Interviewer: The target is a Fido domain-containing protein, or possibly one domain of it: MQLDTLVPVDQRPDADQLSAILDLCAWAHAEWIRIHPFANGNGRTARLWANSLALRYGLPPFIRLRPRPDNGYGDAGAKAMQGDWRPTAVVFQRLLDAFIEEH

The starting nanobody, numbered sequentially along its chain, is: QVQLQESGGGSVQAGGSLRLSCVASGSVSSIRVTDWYRQAPGKQRELVAGITSEGYTDYGDFVKGRFTISRDNAKNTVYLQMDSLKPEDTAVYYCAALARLGLRDRSRYWGHGTQVTVSS

The two are predicted to dock like this:
Amino acid sequence: MQLDTLVPVDQRPDADQLSAILDLCAWAHAEWIRIHPFANGNGRTARLWANSLALRYGLPPFIRLRPRPDNGYGDAGAKAMQGDWRPTAVVFQRLLDAFIEEH
Amino acid sequence: QVQLQESGGGSVQAGGSLRLSCVASGSVSSIRVTDWYRQAPGKQRELVAGITSEGYTDYGDFVKGRFTISRDNAKNTVYLQMDSLKPEDTAVYYCAALARLGLRDRSRYWGHGTQVTVSS
């Protein structure tokens, strides 16, 4: 199911819709890391792209650009290099929770 | 509402093992991720391990294969098996649950912590 058809324009996302948005952000970030298109800055660029997707679907830009995010992010990146994006989704759920708690 | 109770902490000599348990009660079906964190004196709390409701696991960099997180859904319990313990592992270990997402609702719950002490 495409995310645009899942989240109506004038309704708050439910928990399943929020999970789908996080999975998309995580997949996009992990694919950027795996492809590794630049000599440097792939981590920050991947985080920017993931934040852009988050904003598109009504989430705040919850992924810190600097310093790089806390424990779990590095392990997730290593697994993303091997094609597994799901660890990044877990990291992003932790980051969103921390962002909401702060604001 | 989720309540978490840790157990299994204690004192052990370097090279030894401990198994921590985190029993969840309340709205347990809402839990998406259960994490173990630790905090040593003078240090910030750091992620040790996490496990999703689907069984996917992740670990902090310092773990280096020494710890294993697992779950028993029938008992609503998440375990942390800690092997090859070092004095640097001395800390209070906290269980945390991250519930289903809601932009307005509390999504993270903490246990009270259990002390792990590793002597030389």
């Amino acid at each position: 199911m495409q995310l645009d058809t899942l989240v109506p324009v004038d309704q708050r996302p439910d928990a399943d819709q929020l999970s789908a948005i996080l999975d998309l952000c995580a997949w996009a970030h992990a694919e950027w890391i795996r492809i590794h298109p630049f000599a440097n800055g792939n981590g920050r660029t991947a985080r920017l792209w993931a934040n852009s997707l988050a904003l598109r679907y009504g989430l705040p830009p919850f992924i810190r650009l600097r310093p790089r995010p806390d424990n779990g992010y590095g392990d997730a990146g290593a697994k993303a290099m091997q094609g597994d994006w799901r660890p990044t989704a877990v990291v992003f759920q932790r980051l969103l929770d921390a962002f909401i708690e702060e604001h | 509402q989720v309540q978490l109770q840790e157990s299994g902490g204690g004192s052990v000599q370097a090279g030894g093992s401990l198994r921590l348990s985190c029993v969840a009660s309340g709205s347990v079906s809402s839990i998406r991720v259960t994490d173990w964190y630790r905090q040593a004196p003078g240090k910030q709390r750091e992620l040790v391990a996490g496990i999703t409701s689907e069984g996917y696991t992740d670990y902090g960099d310092f773990v280096k294969g020494r710890f294993t997180i697992s779950r028993d859904n029938a008992k609503n319990t998440v375990y942390l098996q800690m092997d090859s313990l070092k004095p640097e592992d001395t800390a209070v270990y906290y269980c945390a649950a991250l519930a289903r997402l809601g932009l307005r609702d509390r999504s993270r719950y903490w246990g009270h912590g259990t002390q792990v002490t590793v002597s030389s």

Everything said here about structures and binding comes from computation rather than measurement.

Could you give me your best estimate of whether D35E+R108Y strengthens, weakens or preserves binding? The binder's D35, in CDR1, forms a salt bridge with the target's R94, and its R108, in CDR3, forms one with the target's D97.

Designer: Weakens, by this estimate, and the variant cannot be placed reliably on the target. Glutamate keeps the charge but lengthens the reach, while tyrosine gives up the charge. Either could upset the pairing with that target helix.

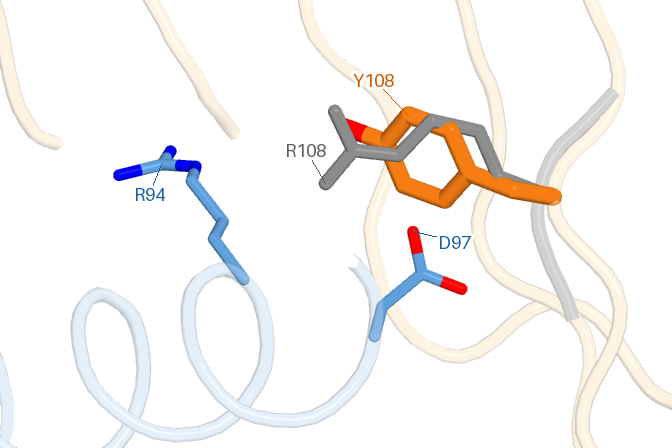
R108Y near target R94 and D97, overlaid on the earlier pose, with the old side chain gray, the new one orange and target residues blue. Dashes in these pictures mark polar contacts in a single prediction; the discussion ignores those that don't recur across predictions.

Interviewer: Is this binder improved by L103I? That CDR3 leucine nestles against the target's L18, L59 and I100.

Designer: It appears not; predicted binding worsens, and no dependable pose emerges. Isoleucine is just as hydrophobic, so shape may matter, but there are no contacts to explain the result.

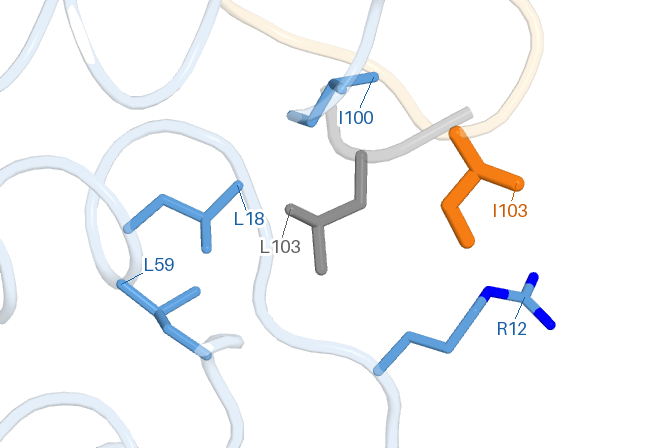
L103I overlaid on the earlier pose, with target R12, L18, L59 and I100.

Interviewer: I'm tempted to drop Y56F, which alters a CDR2 tyrosine resting on the target's P87. Would that mean missing a better binder?

Designer: No, drop it; predicted binding declines and the placement becomes uncertain. Only the hydroxyl is removed, which suggests it contributes something that the contact with proline doesn't reveal.

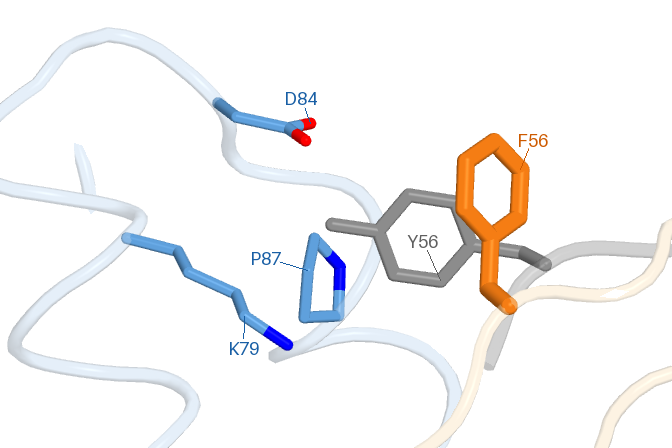
Y56F with target K79, D84 and P87.

Interviewer: How does D35Q+D58Q look for binding? The binder's D35 and its CDR2 residue D58 both form salt bridges with the target's R94.

Designer: Poor; modelled binding deteriorates, with no trustworthy pose. Neutralizing both probably leaves R94 without a countercharge, though the pair can't tell us whether each acid is needed.

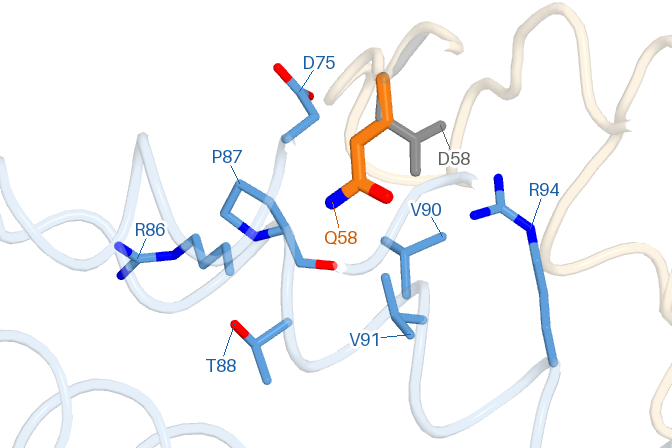
D58Q overlaid on the earlier pose, with target residues including D75, P87, V90 and R94.

Interviewer: Would you estimate that D58I+L101F strengthens, weakens or preserves binding? The binder's D58 pairs with target R94, and L101 in CDR3 lies against target L18, L22 and Q93.

Designer: Weakens, by this estimate, and the docking is unresolved. Isoleucine offers R94 no hydrogen bond, and phenylalanine may crowd the helical surface. Either could be responsible.

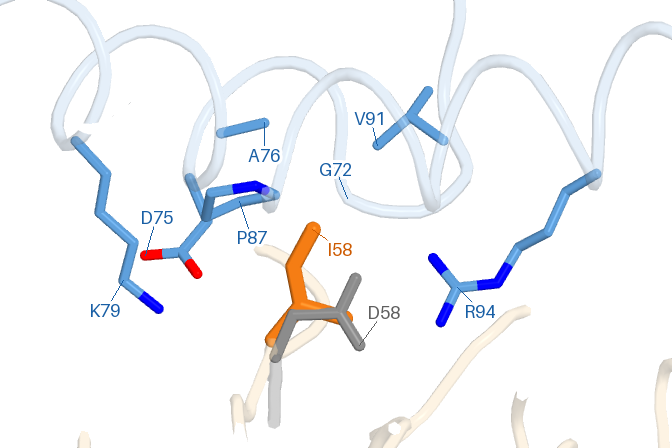
D58I with target residues including G72, D75, V91 and R94.

Interviewer: Is the binder improved by V33Y+G102I? Its V33, in CDR1, touches the target's V90, while G102, in CDR3, only grazes the target's L18.

Designer: It appears not; computed binding worsens, without a settled pose. Both substitutions add bulk, perhaps more than fits, and replacing glycine also restricts how the loop can bend.

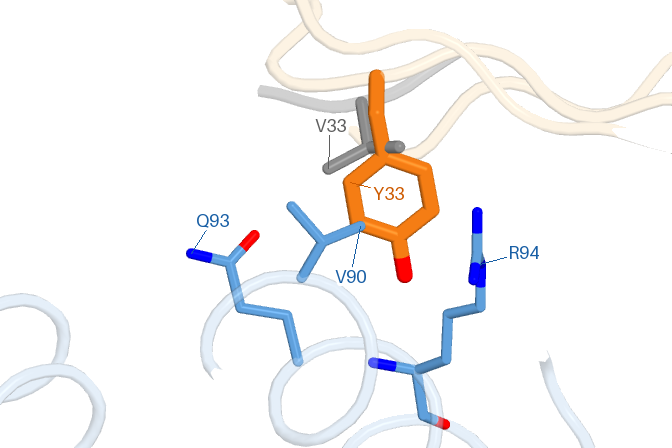
V33Y with target V90, Q93 and R94.

Interviewer: Would dropping L103K+R108K mean missing a better binder? The leucine sits against target L18, L59 and I100, and the arginine pairs with target D97.

Designer: No, drop it; binding is predicted to decline, and no reliable placement is found. A charge among hydrophobic residues is plausibly costly, and lysine may also grip D97 less well than arginine does.

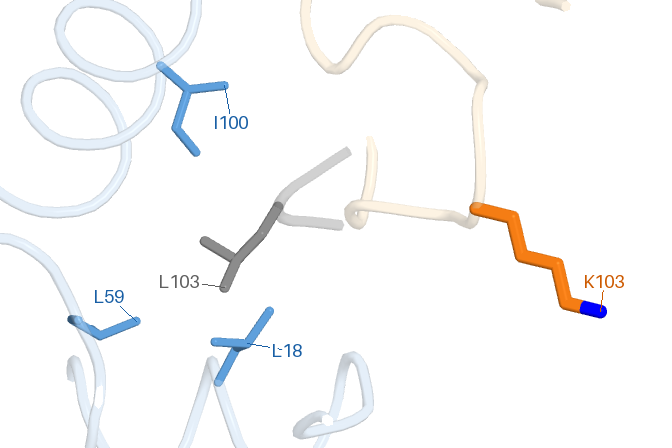
L103K overlaid on the earlier pose, with target L18, L59 and I100.

Interviewer: How does R100K+R108D look? In CDR3, R100 touches target A15 and forms a salt bridge with target D16, while R108 pairs with target D97.

Designer: Poor; predicted binding deteriorates and the pose is in doubt. An aspartate facing D97 would turn attraction into repulsion, although the lysine could contribute too.

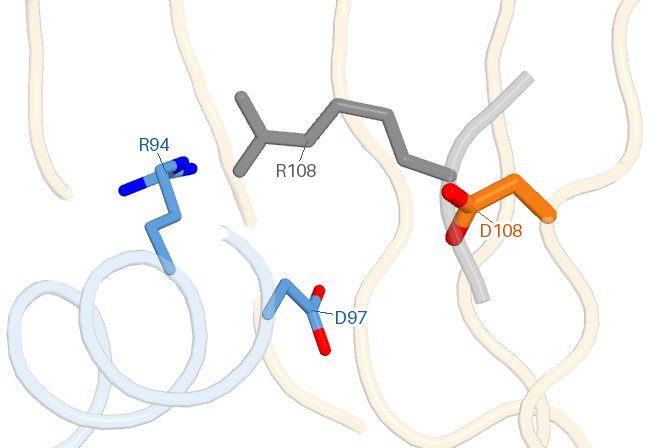
R108D with target R94 and D97.

Interviewer: What is your estimate for L101N+R104Y: stronger, weaker or preserved binding? The binder's L101 contacts target L18, L22 and Q93, and its R104, also in CDR3, just brushes target R12.

Designer: Stronger, by this estimate, so this variant becomes the incumbent. Y104 now lies against the target's I100. N101 only skims target A15 and L18, and the binder's A99 loses a backbone hydrogen bond to target Q93. Trading an arginine near another arginine for a ring on a hydrophobic surface may outweigh those losses, but neither substitution is tested alone.

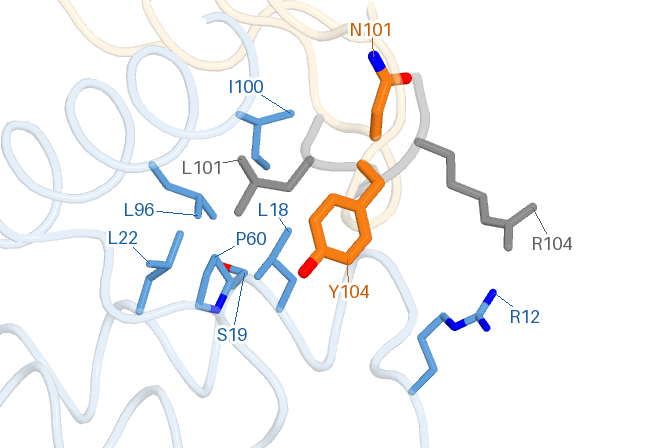
L101N+R104Y with target residues including R12, L18, L22 and I100.

Interviewer: Is the new incumbent improved by G50E+D58E? Its G50, in CDR2, lightly touches target R94, the salt-bridge partner of its D58.

Designer: It appears not; predicted binding worsens sharply, and no credible pose remains. Acids beside an arginine sound attractive, but there may be no room for a side chain at 50 or a longer one at 58.

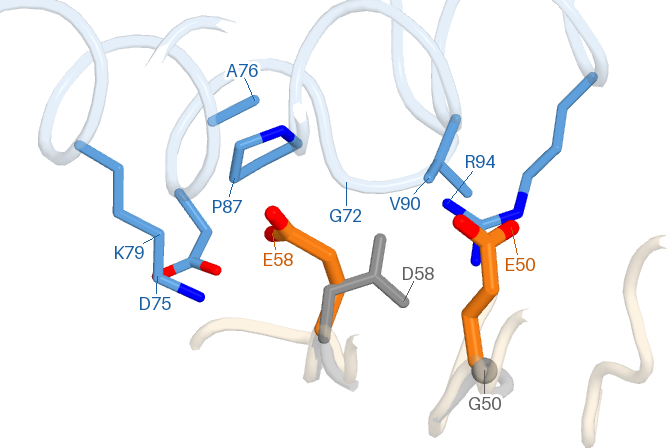
G50E+D58E overlaid on the earlier pose, with target residues including D75, V90 and R94.

Interviewer: Would I miss a better binder by dropping L98N+Y104L? In CDR3, L98 leans on target Q93 and D97, and Y104 on target I100.

Designer: No, drop it; computed binding declines. N98 hydrogen-bonds to D97, L104 contacts target R12 instead of I100, and the binder's R32 gains a hydrogen bond to Q93. However, its R108 loses the D97 salt bridge. The new hydrogen bonds apparently don't repay the lost packing and charge pairing.

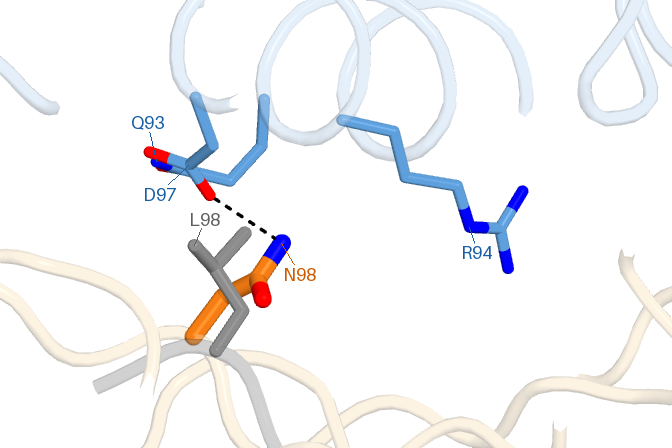
L98N with target Q93, R94 and D97.

Interviewer: How does L103Y look? In the incumbent, that leucine contacts the target's P13, L59, P60 and L96.

Designer: Poor; modelled binding deteriorates. Y103 reaches target R12, L59, P60 and I100, and its backbone hydrogen-bonds to that of P13, yet contact with L96 is gone. The ring may be too large to settle into this hydrophobic patch.

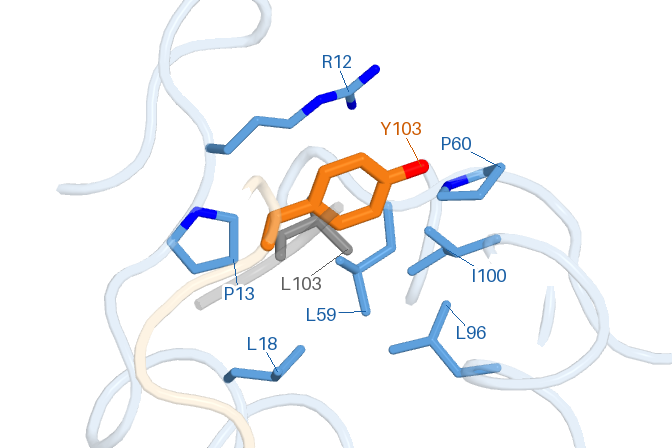
L103Y with target residues including R12, P13, L59, P60, L96 and I100.

Interviewer: Does D58N strengthen, weaken or preserve binding, by your best estimate? The binder's aspartate has that salt bridge with target R94.

Designer: Strengthens it greatly, by this estimate, and it joins the incumbent. N58 hydrogen-bonds to the target's R94, D75 and G72 backbone, and sits against G72. The binder's T57 and Y59 gain backbone hydrogen bonds to target K79 and D75, respectively, and its R32 now leans on target S19.

Aspartate probably repelled D75, whereas an amide of the same size can bond to both the acid and the arginine. Glutamine and glutamate may be too long and isoleucine too nonpolar, though each came with another substitution.

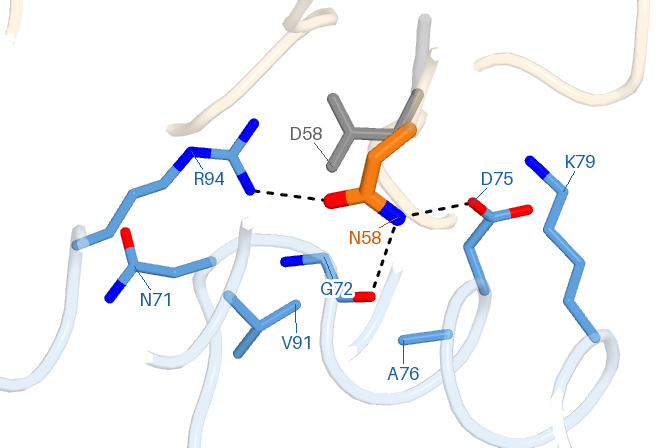
D58N with target residues including G72, D75, K79 and R94.

Interviewer: Is this binder improved by L98H? The leucine rests against the target's Q93, R94 and D97.

Designer: It appears not; predicted binding hardly changes, so the incumbent stays. Histidine keeps those contacts and adds a hydrogen bond to D97, while the binder's R108 switches its salt bridge from D97 to target E101. The rearrangement looks like an even trade.

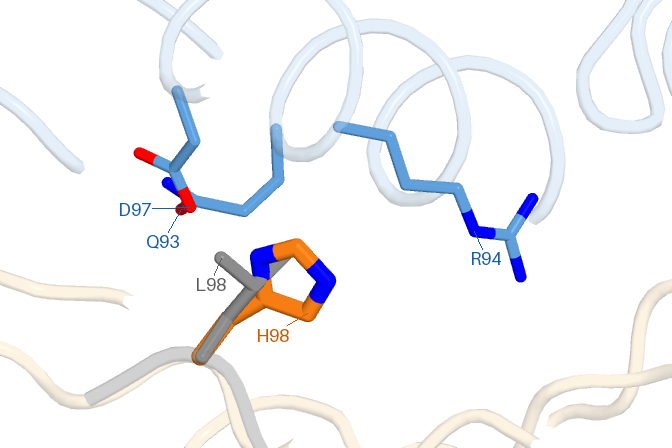
L98H with target Q93, R94 and D97.

Interviewer: I'm tempted to drop G102S+L103V. The binder's G102 grazes target A15 and L18, and L103 now contacts target R12, P13, P60 and L96. Would I miss a better binder?

Designer: Yes, keep it; it is predicted to bind better and becomes the incumbent. S102 scarcely meets L18, while V103 fits against target L18, L59 and I100. Elsewhere, the binder's V33 moves from target V90 to Q93, its T52 takes up V90, its R32 loses target S19, and its E54 comes close to the like-charged target D23.

A compact side chain may let the loop seat better. Still, serine could deserve the credit, and the similar isoleucine fared worse in the starting design.

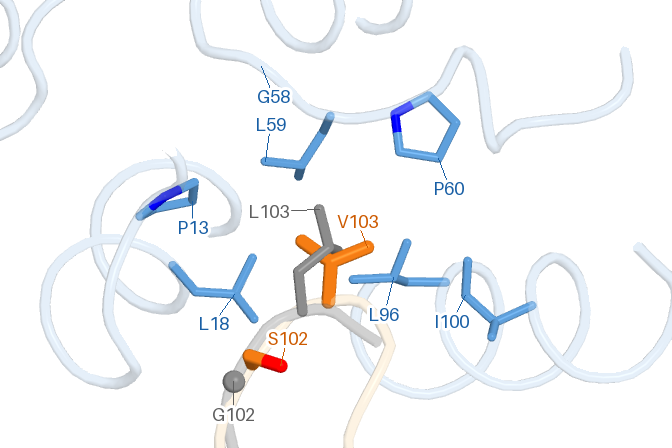
G102S+L103V with target residues including L18, L59, P60, L96 and I100.

Interviewer: How does E54S+Y56E look? In CDR2, E54 sits near target D23, and Y56 now lies across target W85, R86 and A89.

Designer: Very poor; predicted binding deteriorates steeply and the pose shifts. S54 makes no stable contact, and E56 touches target P87 but approaches the acidic target D84. The binder's V33 returns from Q93 to V90, its T52 loses V90 and its N58 loses P87. Its T57 gains a backbone hydrogen bond to target K79, and its D61 a salt bridge to target R68. Losing the aromatic ring while exchanging one repulsion for another probably outweighs those gains.

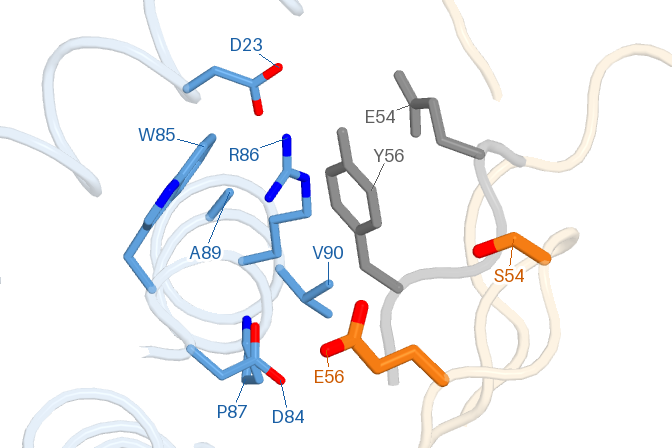
E54S+Y56E with target residues including D23, D84, W85, R86, P87 and A89.

Interviewer: Would you expect G50N to strengthen, weaken or preserve binding? The binder's glycine makes only glancing contact with target V90 and R94.

Designer: Weaken it severely, by this estimate, leaving no convincing pose. This substitution stands alone, so it suggests that glycine's lack of a side chain is what lets the target helix approach.

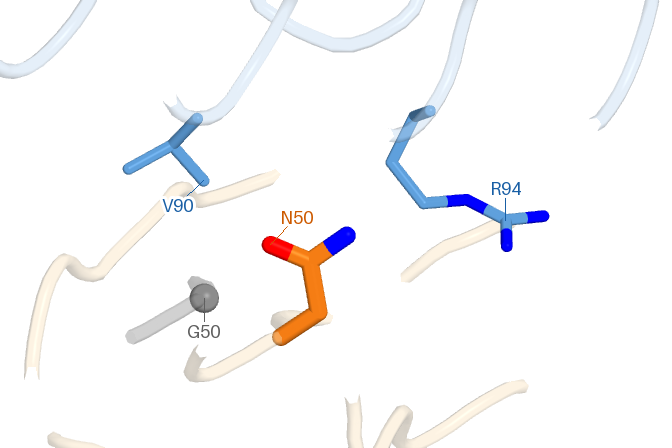
G50N with target V90 and R94.

Interviewer: Is the binder improved by G50Y+V103H? Its G50 borders target V90 and R94, and V103 sits against target L18, L59 and I100.

Designer: It appears not; computed binding worsens greatly, and the placement is unreliable. Tyrosine fits the pattern of apparent crowding at 50. Histidine may also be too large and polar for the hydrophobic patch, but its share is unknown.

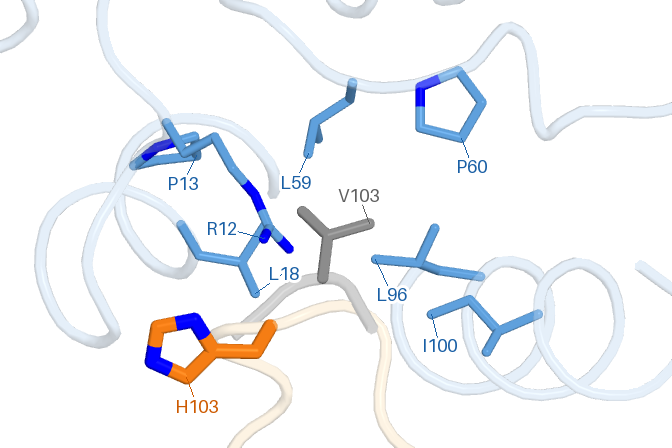
V103H with target residues including L18, L59, L96 and I100.

Interviewer: Which design comes out best overall?

Designer: The one carrying D58N+L101N+G102S+L103V+R104Y. It is predicted to bind far better than the start, with a confidently modelled interface: QVQLQESGGGSVQAGGSLRLSCVASGSVSSIRVTDWYRQAPGKQRELVAGITSEGYTNYGDFVKGRFTISRDNAKNTVYLQMDSLKPEDTAVYYCAALARNSVYDRSRYWGHGTQVTVSS

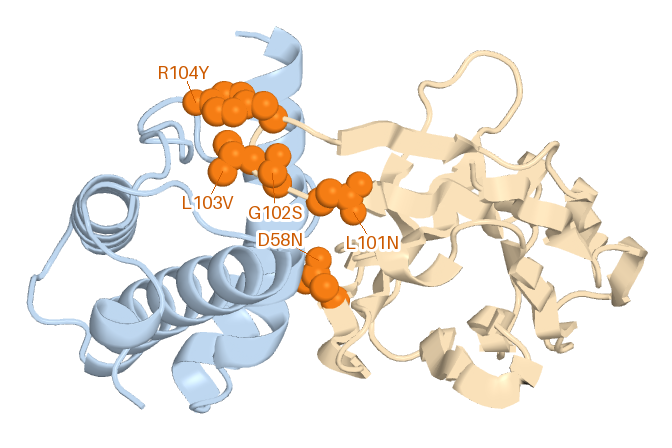
The final complex, with the target pale blue, the binder pale orange and side chains that differ from the start as orange spheres.

Interviewer: What does this target want from a binder?

Designer: The predictions favor matching the charges along its helix from V90 to I100. The binder's D35 pairs with target R94, and its R106 and R108 with target D97. The clearest gain is a short, neutral amide at binder position 58, linking target G72, D75 and R94.

They also favor tyrosine at 56 against target W85, R86 and A89, and leucine or histidine at 98 against Q93 and D97. In the best design, the binder's R100 lies against target L18 and L96 and hydrogen-bonds to Q93. Its compact V103 meets target L18, L59 and I100, and its Y104 meets R12 and I100, although both arrived with partner substitutions.

The predictions argue against replacing glycine at 50, putting large or charged residues at 103, and facing the target's D75, D84 or D97 with acids. Even conservative substitutions need checking, and an extra hydrogen bond is no guarantee of better predicted binding.